# Substitutions in an antibody Fv modelled against a bacterial DNA polymerase beta subunit

The target was a bacterial DNA polymerase beta subunit, possibly a single domain of it. All structures and binding effects here were predicted by computation, and none was measured.

Target sequence: MGTYKEVAIEMTTLSTNTISTASPLDIQRIVEICRHYGVAMVGLFGSQARGTANAQSDIDLLVRFAAPTSLLKAIALEQELETALGRHVDLLTEAALNPYLRANIISDLRVLYEAI

Starting Fv: VH: EVQLQESGPSLVKPSQTLSLTCSVTGDSITSNFWSWIRKFPGNKLEYMGYISDGGSTYYHPSLKSRISITRDTSKNQYYLQLNSVTTEDTATYYCARGSLSYWGQGTSVTVSS VL: DIVLTQSPATLSVTPGDSVSLSCRASQSVVKLLHWYQQKSHESPRLLIKYAKRLHSGIPSRFSGSGSGTDFTLSINSVETEDFGMYFCQQSLQNPLTFGGGTKLEIK

H: and L: mark the antibody's heavy and light chains, each numbered sequentially. Residues without a prefix belong to the target.

The starting design spanned a helix and its neighboring strand. Along the helix, H:F33 and H:Y50 packed on L71, L:N94 on L72, and H:S99, L:S91 and L:Y50 on I75, while L:K49 and L:R53 formed salt bridges to the acidic E78/E82 patch. Along the strand, H:R97 paired with D90, and H:S31 and H:D53 hydrogen-bonded to T93. Each mutant was compared with the parent sequence, the best design up to that point.

## 1. H:N32 and L:S91

N to D at position H:32, with S to T at L:91, sent computed binding sharply down. Originally H:N32 grazed L91–T93 and L:S91 packed on I75, but the mutant had no reliable pose. Added charge near D90 or crowding at I75 could have been responsible.

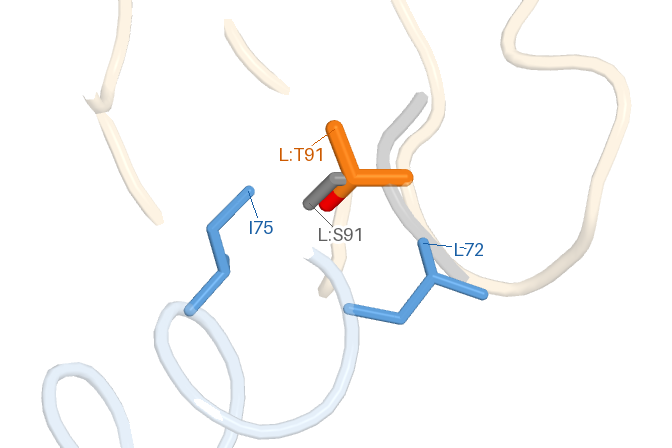
S to T at L:91 near L72 and I75, overlaid on the parent pose, with the old side chain gray, the new one orange and target residues blue. Each close-up shows one of several predicted models, with close polar atoms joined by dashes; the text follows the consensus of the predictions, so the two can differ.

## 2. L:L96

L to S at position L:96 was predicted to be very harmful. The leucine had only brushed L71 and L72, yet with serine the complex could not be modelled confidently. Such light contact hardly explained the loss; perhaps the leucine supported the junction between the antibody chains.

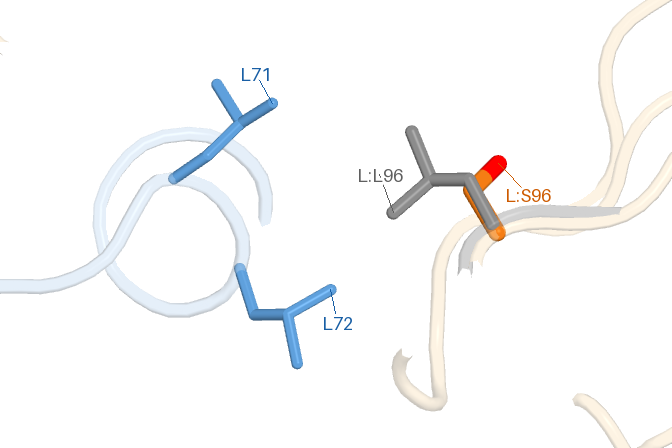
L to S at L:96 near L71 and L72, overlaid on the parent pose.

## 3. L:S56

S to T at position L:56 left computed binding about level. Serine had skimmed D58 and H88, whereas threonine hydrogen-bonded to D58. A peripheral bond probably gained little over contact with water, and the substitution was not kept.

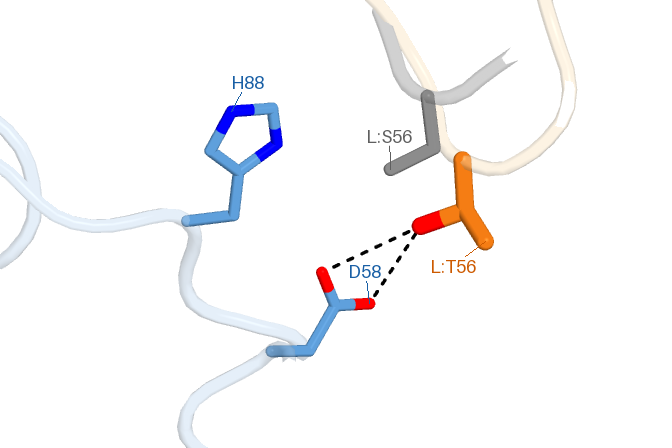
S to T at L:56, with D58 and H88.

## 4. H:D53

D to K at position H:53 was expected to reduce affinity greatly. Aspartate had hydrogen-bonded to T93 and the backbone of E94 and A95; lysine gave no dependable pose. A short carboxylate can accept bonds from backbone amides, which a long, positive side chain cannot, even with acidic E94 nearby.

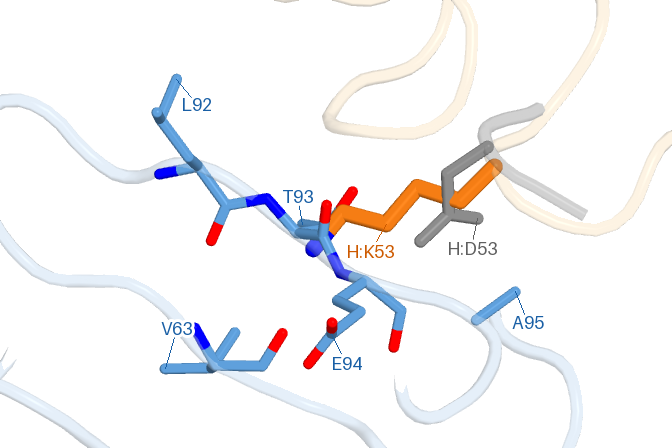
D to K at H:53 near T93, E94 and A95, overlaid on the parent pose.

## 5. L:L92 and L:Q93

With L to R at position L:92 and Q to L at L:93, computed binding went up. Both positions only grazed L72 before and after, so the contacts did not explain the gain. The pair entered the parent sequence together.

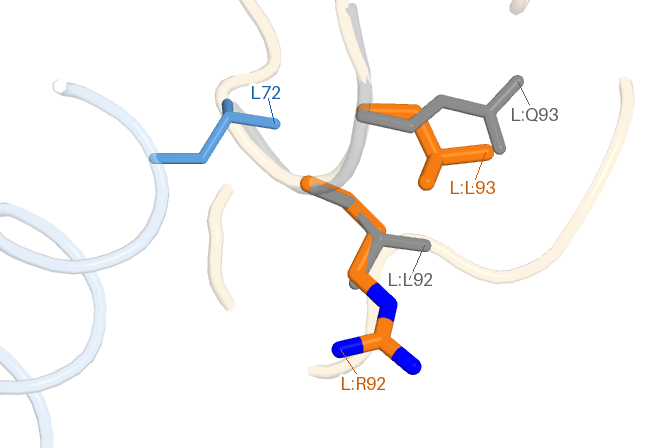
L to R at L:92 and Q to L at L:93, with L72.

## 6. H:S35, H:Y50 and L:L32

S to R at position H:35, Y to L at H:50 and L to H at L:32 were together predicted to be very harmful. In the parent sequence, H:S35 brushed L71, H:Y50 packed on it and bonded to its backbone, and L:L32 rested on Q79. The mutant's placement was uncertain. Losing the tyrosine hydroxyl or forcing arginine beside L71 were plausible causes.

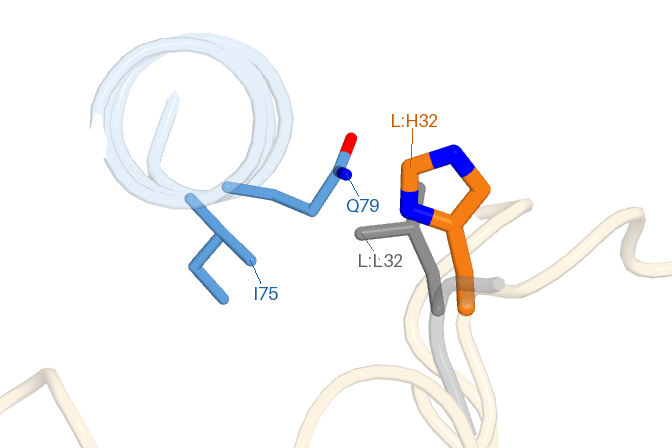
L to H at L:32 near I75 and Q79, overlaid on the parent pose.

## 7. H:S31

S to R at position H:31 was expected to enhance affinity. Serine had offered a backbone hydrogen bond to T93. Arginine instead formed a salt bridge with E94, bonded to the N104 backbone and packed on I106, while neighboring H:N32 gained packing on L92 and backbone bonding to T93. Reach and charge both seemed to suit this edge, and arginine was carried forward.

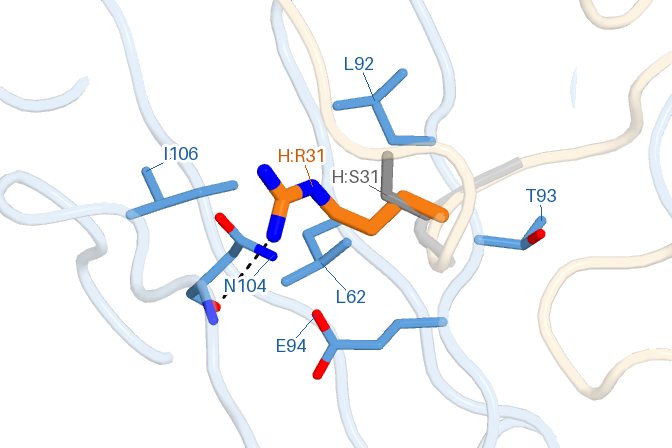
S to R at H:31, with T93, E94, N104 and I106.

## 8. H:N32, H:D53 and L:Y50

Combining N to Y at position H:32, D to V at H:53 and Y to Q at L:50 lowered computed binding steeply. The original residues had engaged L92–T93, T93–A95 and the I75–E82 helix face, respectively. No trustworthy pose remained. Valine, like lysine earlier, could not accept the aspartate's hydrogen bonds, although the other substitutions may also have contributed.

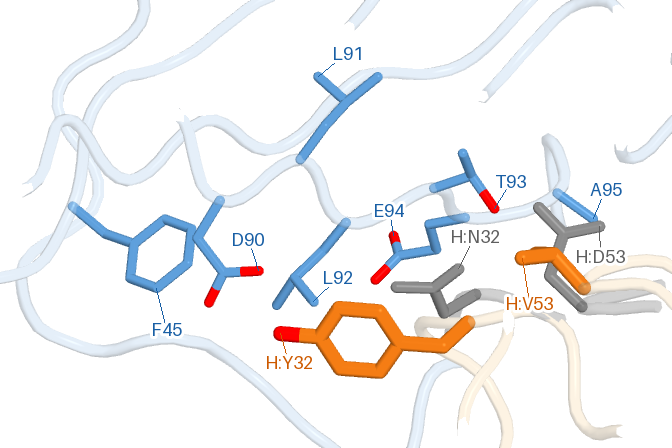
D to V at H:53 and N to Y at H:32 near D90–A95, overlaid on the parent pose.

## 9. L:K49, L:Y50 and L:R92

K to H at position L:49, Y to I at L:50 and R to I at L:92 were expected to reduce affinity severely. Lysine had paired with E78 and E82, tyrosine had bonded to E78 and the I75 backbone, and arginine had skimmed L72. The mutant could not be placed with confidence, possibly because mostly neutral histidine and nonpolar isoleucine left the glutamates short of partners.

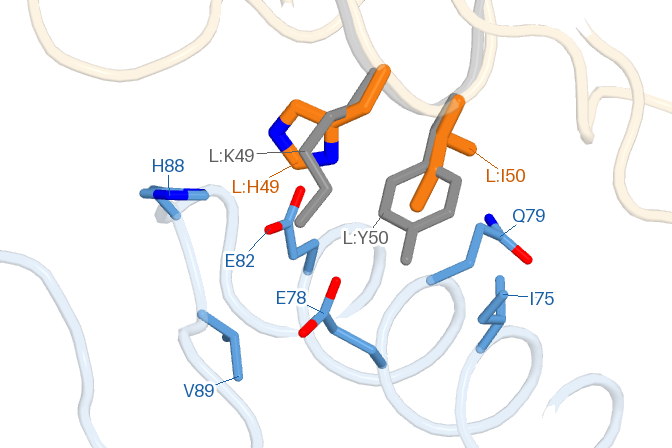
Y to I at L:50 and K to H at L:49 near I75, E78 and E82, overlaid on the parent pose.

## 10. H:R31 and H:S99

Computed binding fell far with R to S at position H:31 and S to D at H:99. The arginine reaching E94, N104 and I106 was removed, and the serine against I75 became charged. No convincing pose emerged. Since the starting design had docked with H:S31, suspicion fell on aspartate beside hydrophobic I75.

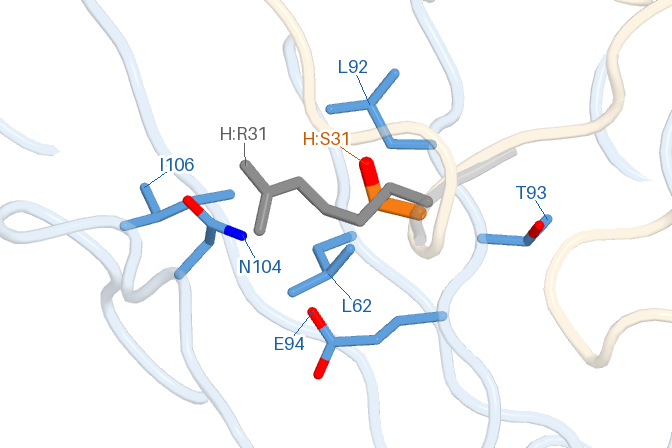
R to S at H:31 near E94, N104 and I106, overlaid on the parent pose.

## 11. H:Y102 and L:Y50

Y to H at both positions H:102 and L:50 was predicted to be harmless, though no improvement. Neither residue at H:102 made steady target contact. L:H50 retained the E78 hydrogen bond and Q79 packing but lost the tyrosine's contacts with I75 and E82. In possible compensation, L:L32 gained packing on I75 and A76, and L:K49 bonded to the V89 backbone. The parent sequence kept both tyrosines.

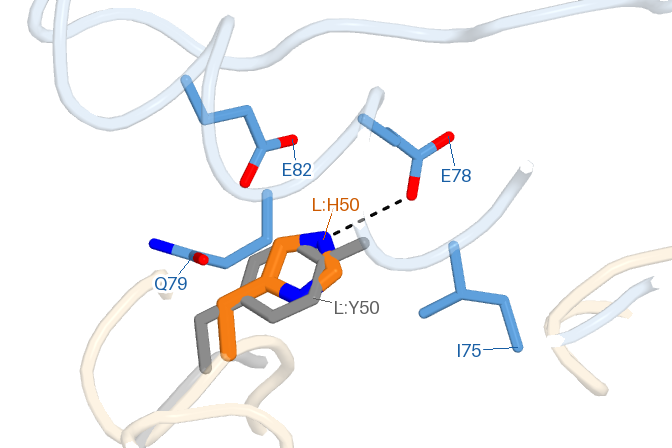
Y to H at L:50, with I75, E78, Q79 and E82.

## 12. H:R31, H:F33 and L:R92

R to S at position H:31, F to A at H:33 and R to F at L:92 proved very harmful in prediction. Both arginines came from earlier gains, H:R31 pairing with E94 and L:R92 grazing L72, while H:F33 had covered T69, S70, L71 and A74. The modelled complex became unreliable. Alanine could hardly fill the ring's space, though that effect was not isolated.

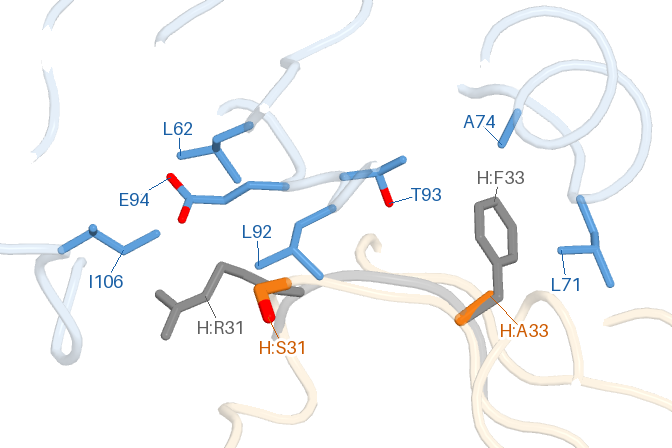
R to S at H:31 and F to A at H:33 near L71, A74, E94 and I106, overlaid on the parent pose.

## 13. H:G98, L:A51 and L:N94

G to N at position H:98, A to V at L:51 and N to L at L:94 were jointly predicted to be helpful. H:N98 brushed L91 and L92 as well as L71, which glycine had already skimmed. Position L:51 still lacked steady contact. L:L94 packed on L72 as asparagine had, perhaps as a better hydrophobic match. All were carried forward, with the credit undivided.

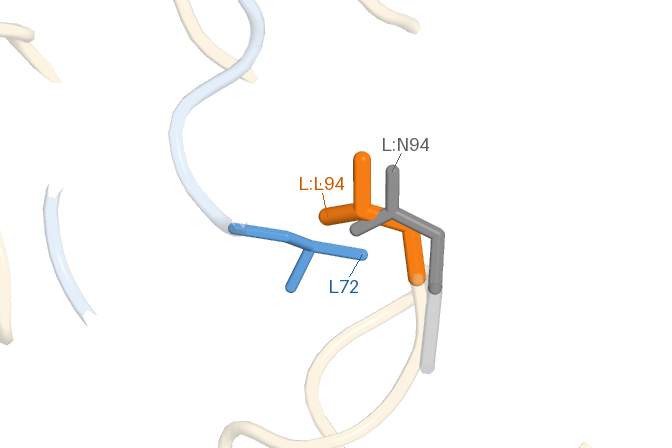
N to L at L:94, with L72.

## 14. L:L94

L to I at position L:94 brought computed binding down. Isoleucine still packed on L72, but H:S99 lost its packing on I75 while H:N98 settled against L71. Branching closer to the backbone may have shifted the fit, suggesting that shape mattered alongside hydrophobicity. Leucine stayed.

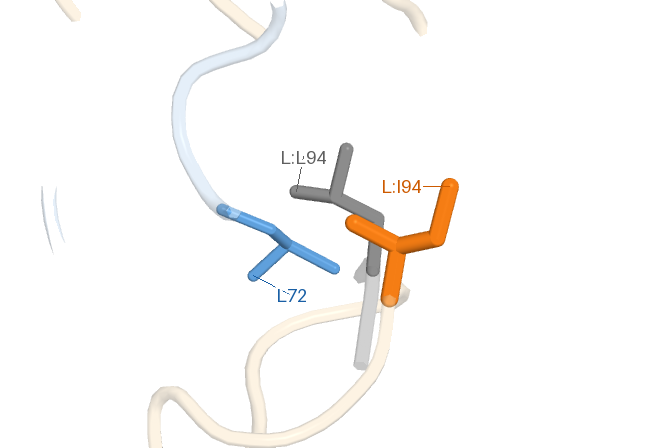
L to I at L:94, with L72.

## 15. H:N32, L:Y50 and L:S91

N to M at position H:32, Y to Q at L:50 and S to I at L:91 were expected to weaken affinity greatly. Asparagine had bonded to T93, tyrosine had lain along I75–E82, and serine had packed on I75. No credible pose was found. Lost hydrogen bonding, a missing ring or crowding at I75 could each have contributed.

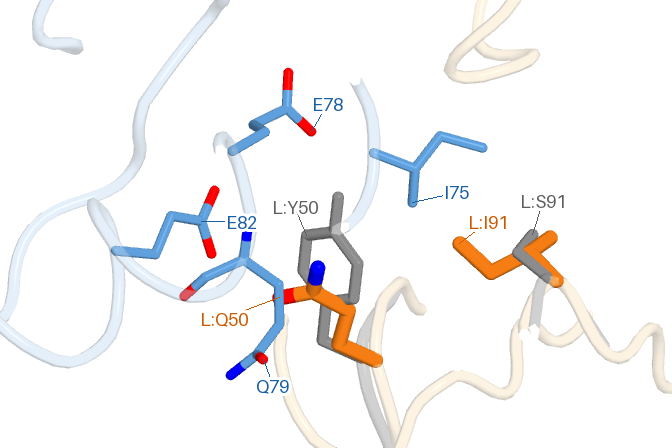
Y to Q at L:50 and S to I at L:91 near I75, E78, Q79 and E82, overlaid on the parent pose.

## The resulting design and the target's preferences

Mutant 13 was the best overall, with a confidently modelled interface and far better predicted binding than the start. It carried H:R31, H:N98, L:V51, L:R92, L:L93 and L:L94.

Final Fv: VH: EVQLQESGPSLVKPSQTLSLTCSVTGDSITRNFWSWIRKFPGNKLEYMGYISDGGSTYYHPSLKSRISITRDTSKNQYYLQLNSVTTEDTATYYCARNSLSYWGQGTSVTVSS VL: DIVLTQSPATLSVTPGDSVSLSCRASQSVVKLLHWYQQKSHESPRLLIKYVKRLHSGIPSRFSGSGSGTDFTLSINSVETEDFGMYFCQQSRLLPLTFGGGTKLEIK

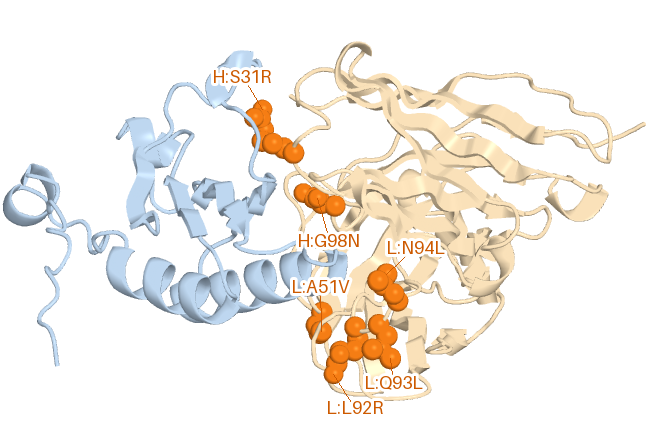
The final complex, with the target pale blue, the binder pale orange and side chains differing from the start as orange spheres.

Along the strand, the predictions favored a short hydrogen-bond acceptor, H:D53, at T93–A95, with H:N32 bonded to T93. They preferred arginine to serine at H:31. In the final model it packed on T93, E94, I105 and I106 without the earlier salt bridge, so its reach may have mattered as much as its charge.

Along the helix, they favored aromatic H:F33 and H:Y50 around L71, leucine at L:94 against L72, and small, neutral H:S99 and L:S91 against I75. E78 and E82 were met by positive L:K49 and L:R53, and by a hydrogen-bonding ring at L:50, either tyrosine or, in one mutant, histidine. Evidence for many of these preferences came from contacts and combined substitutions.

The clearest things to avoid, each predicted to be harmful on its own, were lysine at H:53, serine at L:96 and isoleucine in place of leucine at L:94.